# Mutating a minibinder against a fungal glutaredoxin domain-containing protein

The target was a glutaredoxin domain-containing protein from fungi.

Target sequence: MGQSVEEKVDSLIKNNKVVIFSKSYCPYCSATKNLFKQLGVEAVVLELDQIDDGAAIQDYLQKKTGQRTVPNVFVAQQHVGGNSDVQAANSNGSLEKLLA

Starting minibinder: PNFEDLFERDDYDLDEAIELARYLRRRASGDLLNFFNYMIRFLRRLRRRGRPSEQEYEDYQDMLDYAKEFYQRVKAAQ

Predicted structure:
Amino acid sequence: MGQSVEEKVDSLIKNNKVVIFSKSYCPYCSATKNLFKQLGVEAVVLELDQIDDGAAIQDYLQKKTGQRTVPNVFVAQQHVGGNSDVQAANSNGSLEKLLA
Amino acid sequence: PNFEDLFERDDYDLDEAIELARYLRRRASGDLLNFFNYMIRFLRRLRRRGRPSEQEYEDYQDMLDYAKEFYQRVKAAQ
């Protein structure tokens, strides 16, 4: 029953090509979601402001990646970063390579 | 208007935060406009309820960080 925060996060990243840790109100999260939508790529989104263990997940993400902020984006099990990092990866072609 | 104190202090001023969000909303479009509309509703809800939960306080701080980024762009354009 009690999957740990670490198991939950690691499983999402392992099992999904694109994972966005998000907050529903965040404009940079919206921009990131829109980018993947425009690319025709399905992303798994976890809205941390709407779940009970959202803060614990952010704590674990900071431990795991050095980044506490949202959006916190993983593509092909690699940590891409926040919205600026994702937009830059799209512009320079590295996001397309990860998605291939 | 000058909201620099709001971004730097650890006190919790919902009235000033609402004023900031309204000021920035007038200058926002698209996703930022939607964000500031949400922020204002969130802050008013917190003011009515009084004390925030830990999650609500973290959300407040995140929203202020996002607002601060846009505020600095607005100031630079003046």

All structures and binding changes described here were predicted by computation, not measured in the lab.

## 1. Q55E

Given Q55E, the binder was predicted to bind about as well as the starting design, which remained the running best. Its Q55, on helix 4, only brushed target K23, L48, D49, G54 and A55, and glutamate grazed A55 alone. Such faint contacts probably left little to lose. Elsewhere, binder D31 gained a hydrogen bond to target N34 and binder E69 settled against target Y28, without evident net benefit.

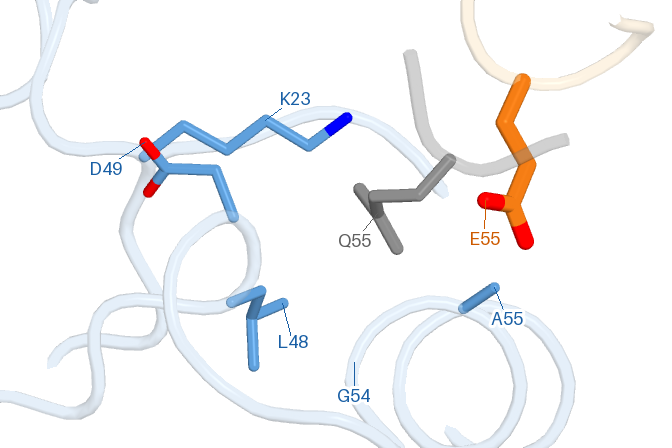
Q55E, with the old side chain in gray, the new one in orange, and target K23, L48, D49, G54 and A55 in blue. Each close-up shows one of several predicted models, with close polar atoms joined by dashes; the text goes by what most predictions agree on, which may be fewer bonds.

## 2. Y66K

For the Y66K variant, predicted binding deteriorated sharply. Binder Y66, on helix 4, had rested against target Y25, C26 and Y28 and hydrogen-bonded to the backbone of V70. The variant could not be placed reliably on the target. A flexible, charged lysine was presumably a poor substitute for a broad ring on this largely aromatic patch.

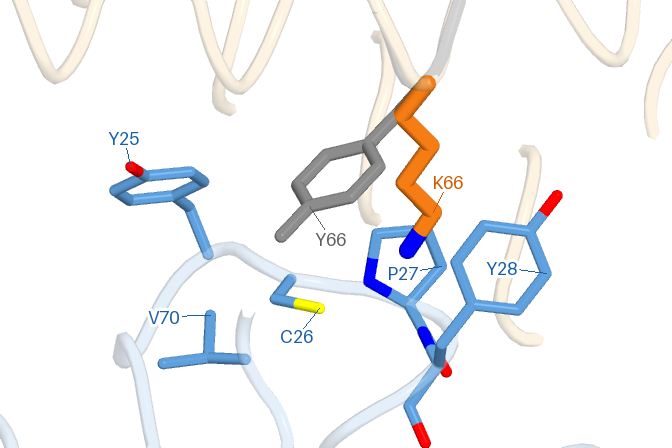
Y66K, laid onto the earlier design's pose, with target Y25, C26, P27, Y28 and V70.

## 3. D59L

The mutation modeled here was D59L, and it appeared to impair binding severely. Binder D59, on helix 4, had formed a salt bridge with target K23 while hydrogen-bonding to and lying against target Y25. Leucine can make neither polar interaction, but its complex was too uncertain to show whether that caused the decline.

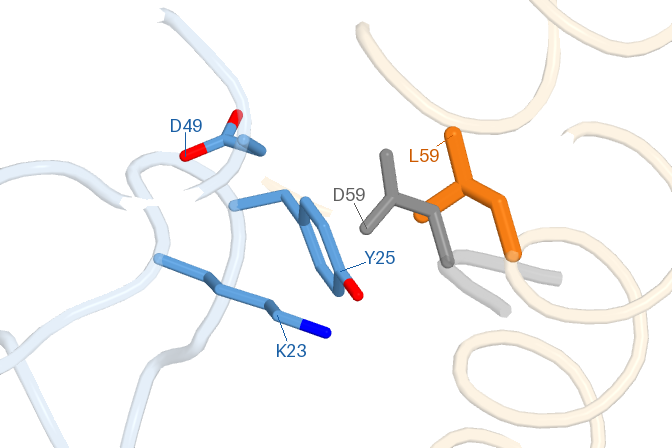
D59L beside target K23, Y25 and D49.

## 4. Y38T

The Y38T variant was predicted to form a looser complex than the running best. Binder Y38, on helix 3, had leaned on target Y25, and with threonine no dependable arrangement emerged. A short, branched side chain probably could not cover the target's ring as tyrosine had.

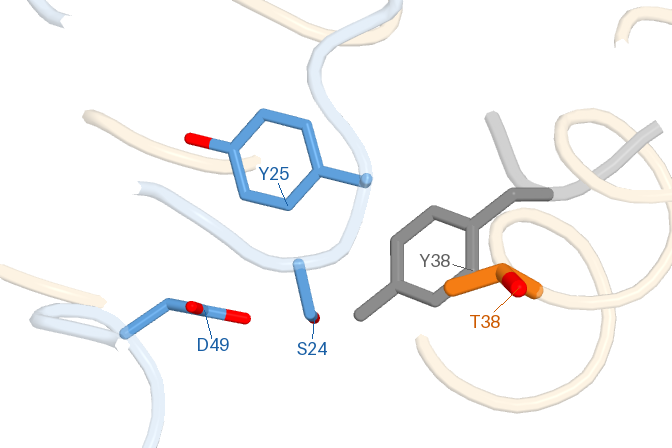
Y38T beside target S24, Y25 and D49.

## 5. E69F

With E69F, the binder was expected to bind much as before, and the mutation was not kept. Binder E69, on helix 4, had hydrogen-bonded to target Y28, which phenylalanine only skimmed. The hydrogen bond thus seemed dispensable, and placing one aromatic residue near another did not ensure close packing.

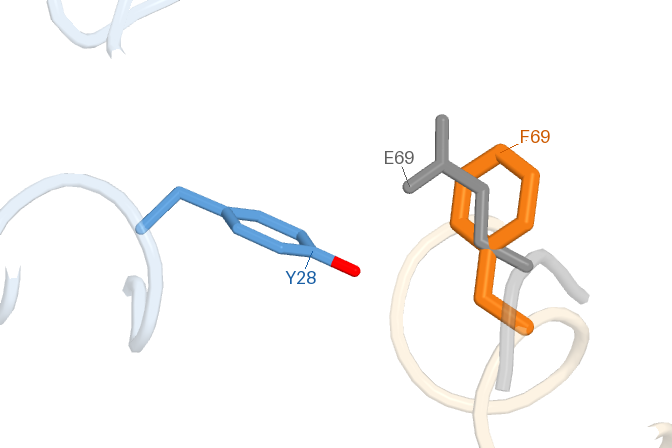
E69F beside target Y28.

## 6. D62Y

For the D62Y variant, computed binding weakened. Binder D62, on helix 4, had made a salt bridge with target K23. Tyrosine removed the charge and added bulk. Either could have hurt, and the variant's placement was too doubtful to tell which.

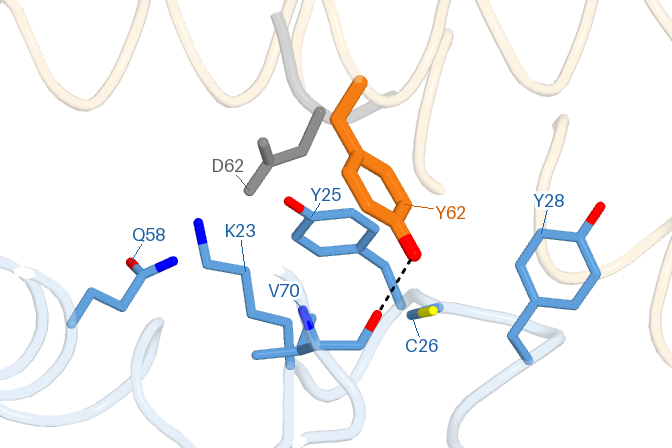
D62Y with target K23, Y25, C26, Y28, Q58 and V70.

## 7. Y66N

When Y66N was modeled, it appeared to impair binding, and no convincing complex emerged. Asparagine can form hydrogen bonds, but it probably lacked both the reach to the backbone of target V70 and the surface that tyrosine had laid over target Y25, C26 and Y28.

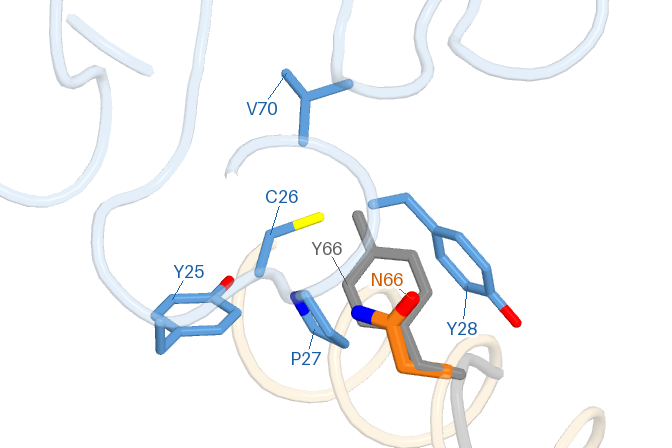
Y66N with target Y25, C26, P27, Y28 and V70.

## 8. E58V

The modeled complex with the E58V variant was less tight than that of the running best. Binder E58, on helix 4, had formed a salt bridge with target R68. The valine variant had no well-defined position on the target, so the cause could only be inferred: a negative charge may have been useful near that arginine.

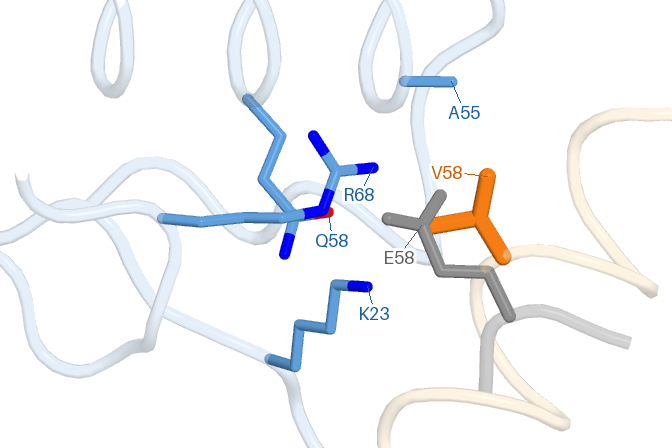
E58V with target K23, A55, Q58 and R68.

## 9. D62W

Given D62W, the binder was predicted to bind far worse, and its orientation became uncertain. Like tyrosine, tryptophan could not replace the salt bridge from binder D62 to target K23. Together, these designs suggested that a small acid suited this position better than a large neutral ring.

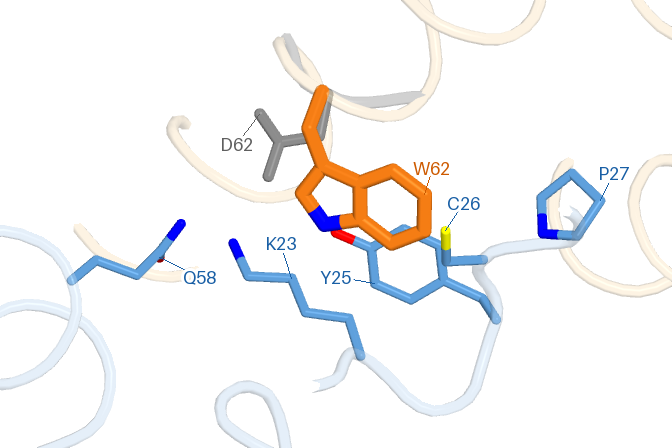
D62W, laid onto the earlier design's pose, with target K23, Y25, C26, P27 and Q58.

## 10. E58K

For the E58K variant, predicted binding declined. The mutation reversed the charge of the binder residue that had paired with target R68. Repulsion was plausible, although there was no trustworthy structure to show it. Since neutral valine had also hurt, losing the acid may have been enough.

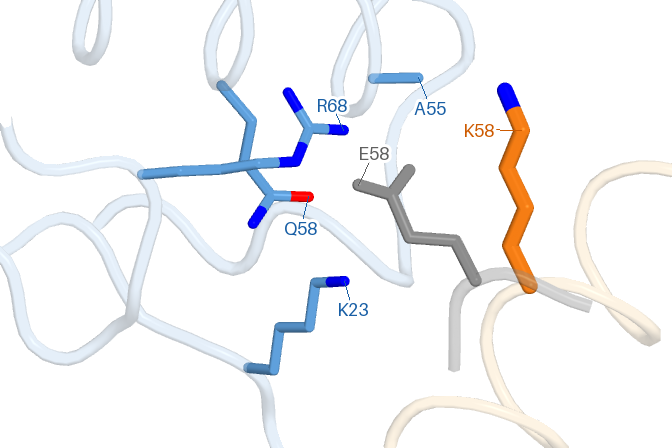
E58K with target K23, A55, Q58 and R68.

## 11. D31I

The mutation modeled in this design was D31I, and it appeared to enhance binding greatly. Binder D31, on helix 3, had packed against target P27 alone, whereas isoleucine also reached S30 and A31 on the same target helix. A branched hydrocarbon probably suited these small, uncharged residues better than a carboxylate, which is costly to withdraw from water. The design became the running best, and D31I was carried forward.

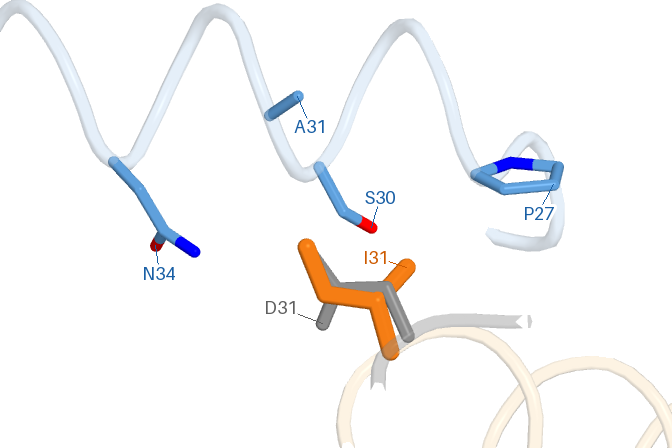
D31I with target P27, S30, A31 and N34.

## 12. Q55R

With Q55R added, the complex was predicted to be about as tight as that of the running best. Binder Q55 had lightly touched target K23, G54 and A55, while the longer arginine hydrogen-bonded to the backbone of target D49 and I51. Those bonds may merely have replaced bonds to water. The mutation was not kept.

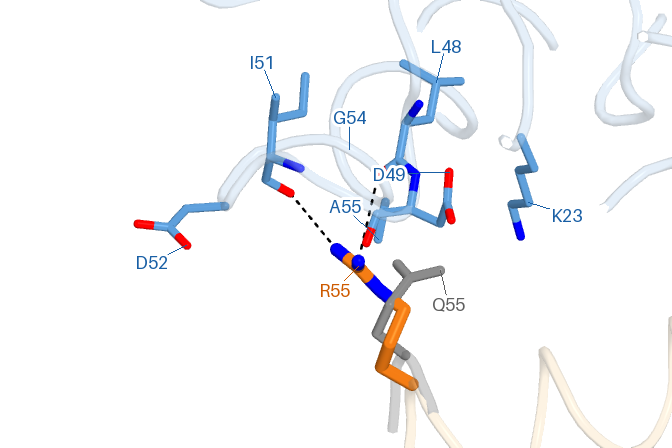
Q55R with target K23, D49, I51, G54 and A55.

## 13. Y38V

If given Y38V, the binder was expected to bind worse than the running best. Valine still packed against target Y25, as tyrosine had, so a lost partner did not explain the result. The smaller side chain may have covered less of the ring.

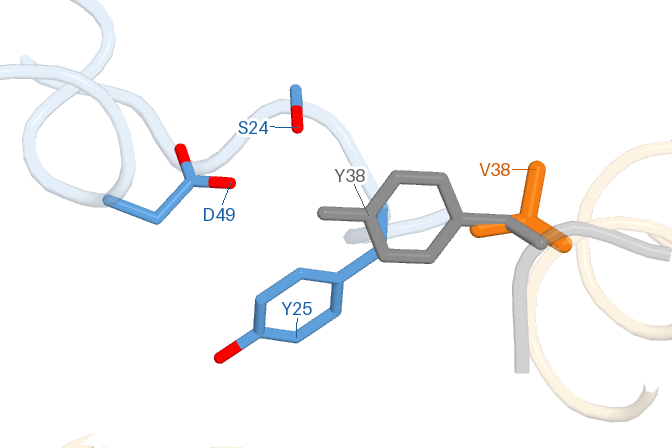
Y38V beside target S24, Y25 and D49.

## 14. L32W

For the L32W variant, predicted binding improved. Binder L32, on helix 3, had rested on target P27, and tryptophan kept that contact while extending to target Y28. Aromatic faces pack well against proline and tyrosine rings, so the broad indole probably enlarged the nonpolar patch beside binder I31. The D31I/L32W design became the running best.

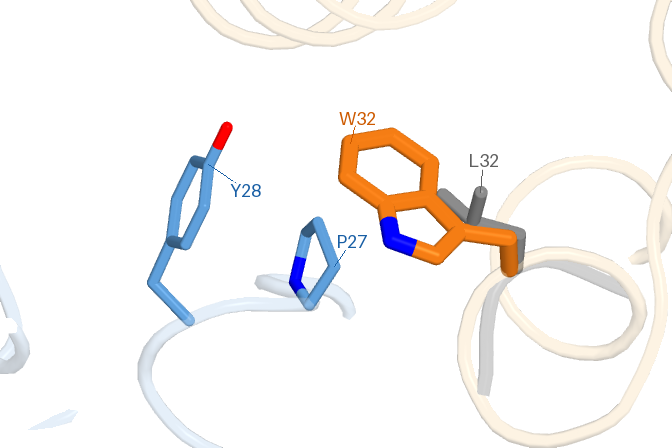
L32W beside target P27 and Y28.

## 15. Y38T

Y38T was modeled again, now on D31I/L32W, and it appeared to impair binding. This time threonine could be seen against target Y25, the same partner tyrosine had. As with valine, simply touching the ring seemed insufficient, which pointed to a need for tyrosine's size or aromatic character.

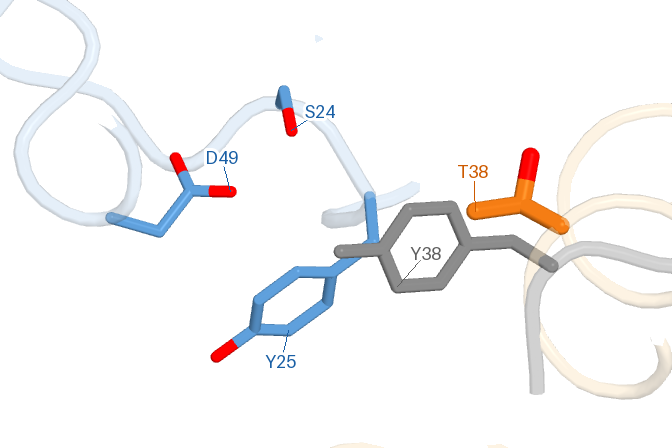
Y38T with target S24, Y25 and D49.

## 16. Y66A

The Y66A variant was predicted to hold the target less tightly than the running best. Binder Y66 had covered target Y25, C26, P27 and Y28, but alanine scarcely reached P27 and Y28. Binder E69 also lost its packing against target Y28, so the tyrosine may have supported a neighboring contact as well as making its own.

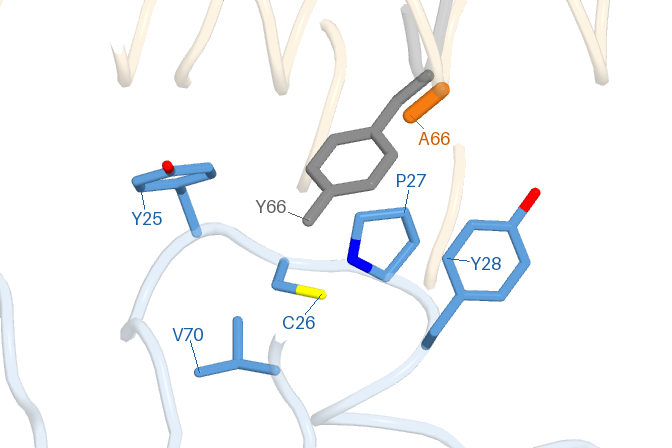
Y66A with target Y25, C26, P27, Y28 and V70.

## 17. E58D

Given E58D, the binder was predicted to bind about equally well, and the running best stood. The shorter aspartate lost the salt bridge to target R68 and found no lasting partner. Set beside valine and lysine, both tried on the starting design, this suggested that negative charge in the area mattered more than the bridge itself.

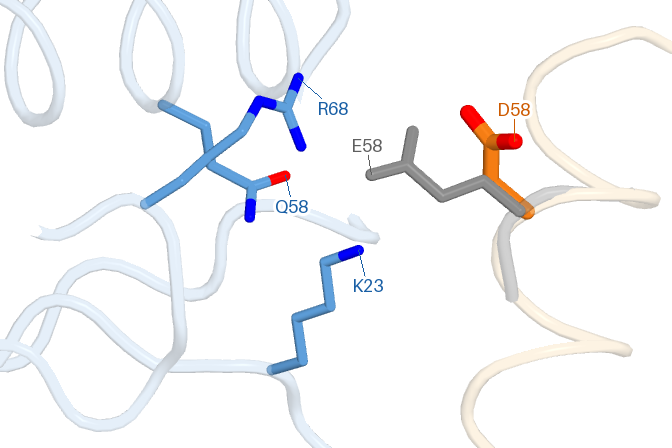
E58D with target K23, Q58 and R68.

## 18. D59V

For the D59V variant, predicted binding persisted roughly unchanged, and the mutation was not kept. Valine stayed against target Y25 but gave up the hydrogen bond to it and the salt bridge with target K23. Binder F35 also lost its packing on target Y25. The contacts did not explain why this was tolerated when leucine had been so damaging. Side-chain shape or support from D31I/L32W could have made the difference.

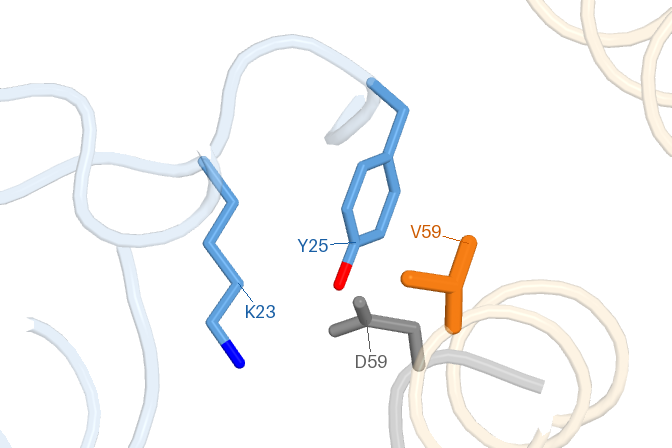
D59V beside target K23 and Y25.

## What the predictions favored

The best design overall was D31I/L32W, predicted to bind far better than the start and to form a confidently modeled interface.

Final sequence: PNFEDLFERDDYDLDEAIELARYLRRRASGIWLNFFNYMIRFLRRLRRRGRPSEQEYEDYQDMLDYAKEFYQRVKAAQ

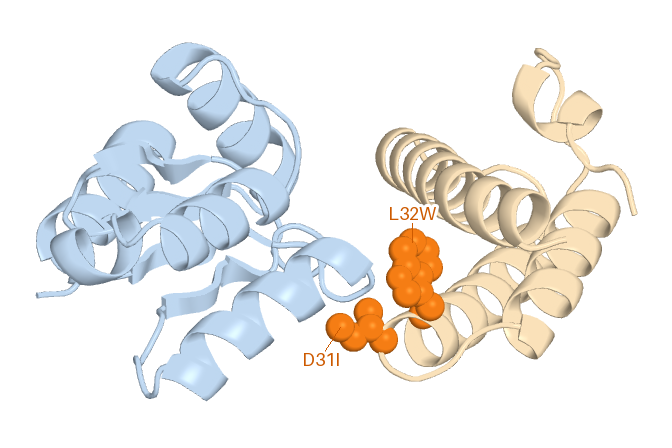
The whole final complex, with the target in pale blue, the binder in pale orange, and the D31I/L32W side chains as orange spheres.

The predictions favored nonpolar and aromatic coverage of the target from Y25 to A31. On binder helix 3, that meant a branched hydrophobic residue at 31 against target P27, S30 and A31, a large aromatic at 32 across target P27 and Y28, and tyrosine at 38 on target Y25. On helix 4, binder Y66 spanned target Y25 to Y28. Binder F35 and M63 also packed on this patch but were never varied.

Near the target's basic residues, the predictions favored acids at binder position 62, facing K23, and position 58, near R68. Binder position 59 accepted aspartate or, in the final background, valine, while the mutations tried at 55 and 69 made little difference.

The binder changes to avoid, according to the predictions, were replacing the rings at 38 or 66 with small or charged side chains, putting bulky aromatics at 62, removing the negative charge at 58, and placing leucine at 59.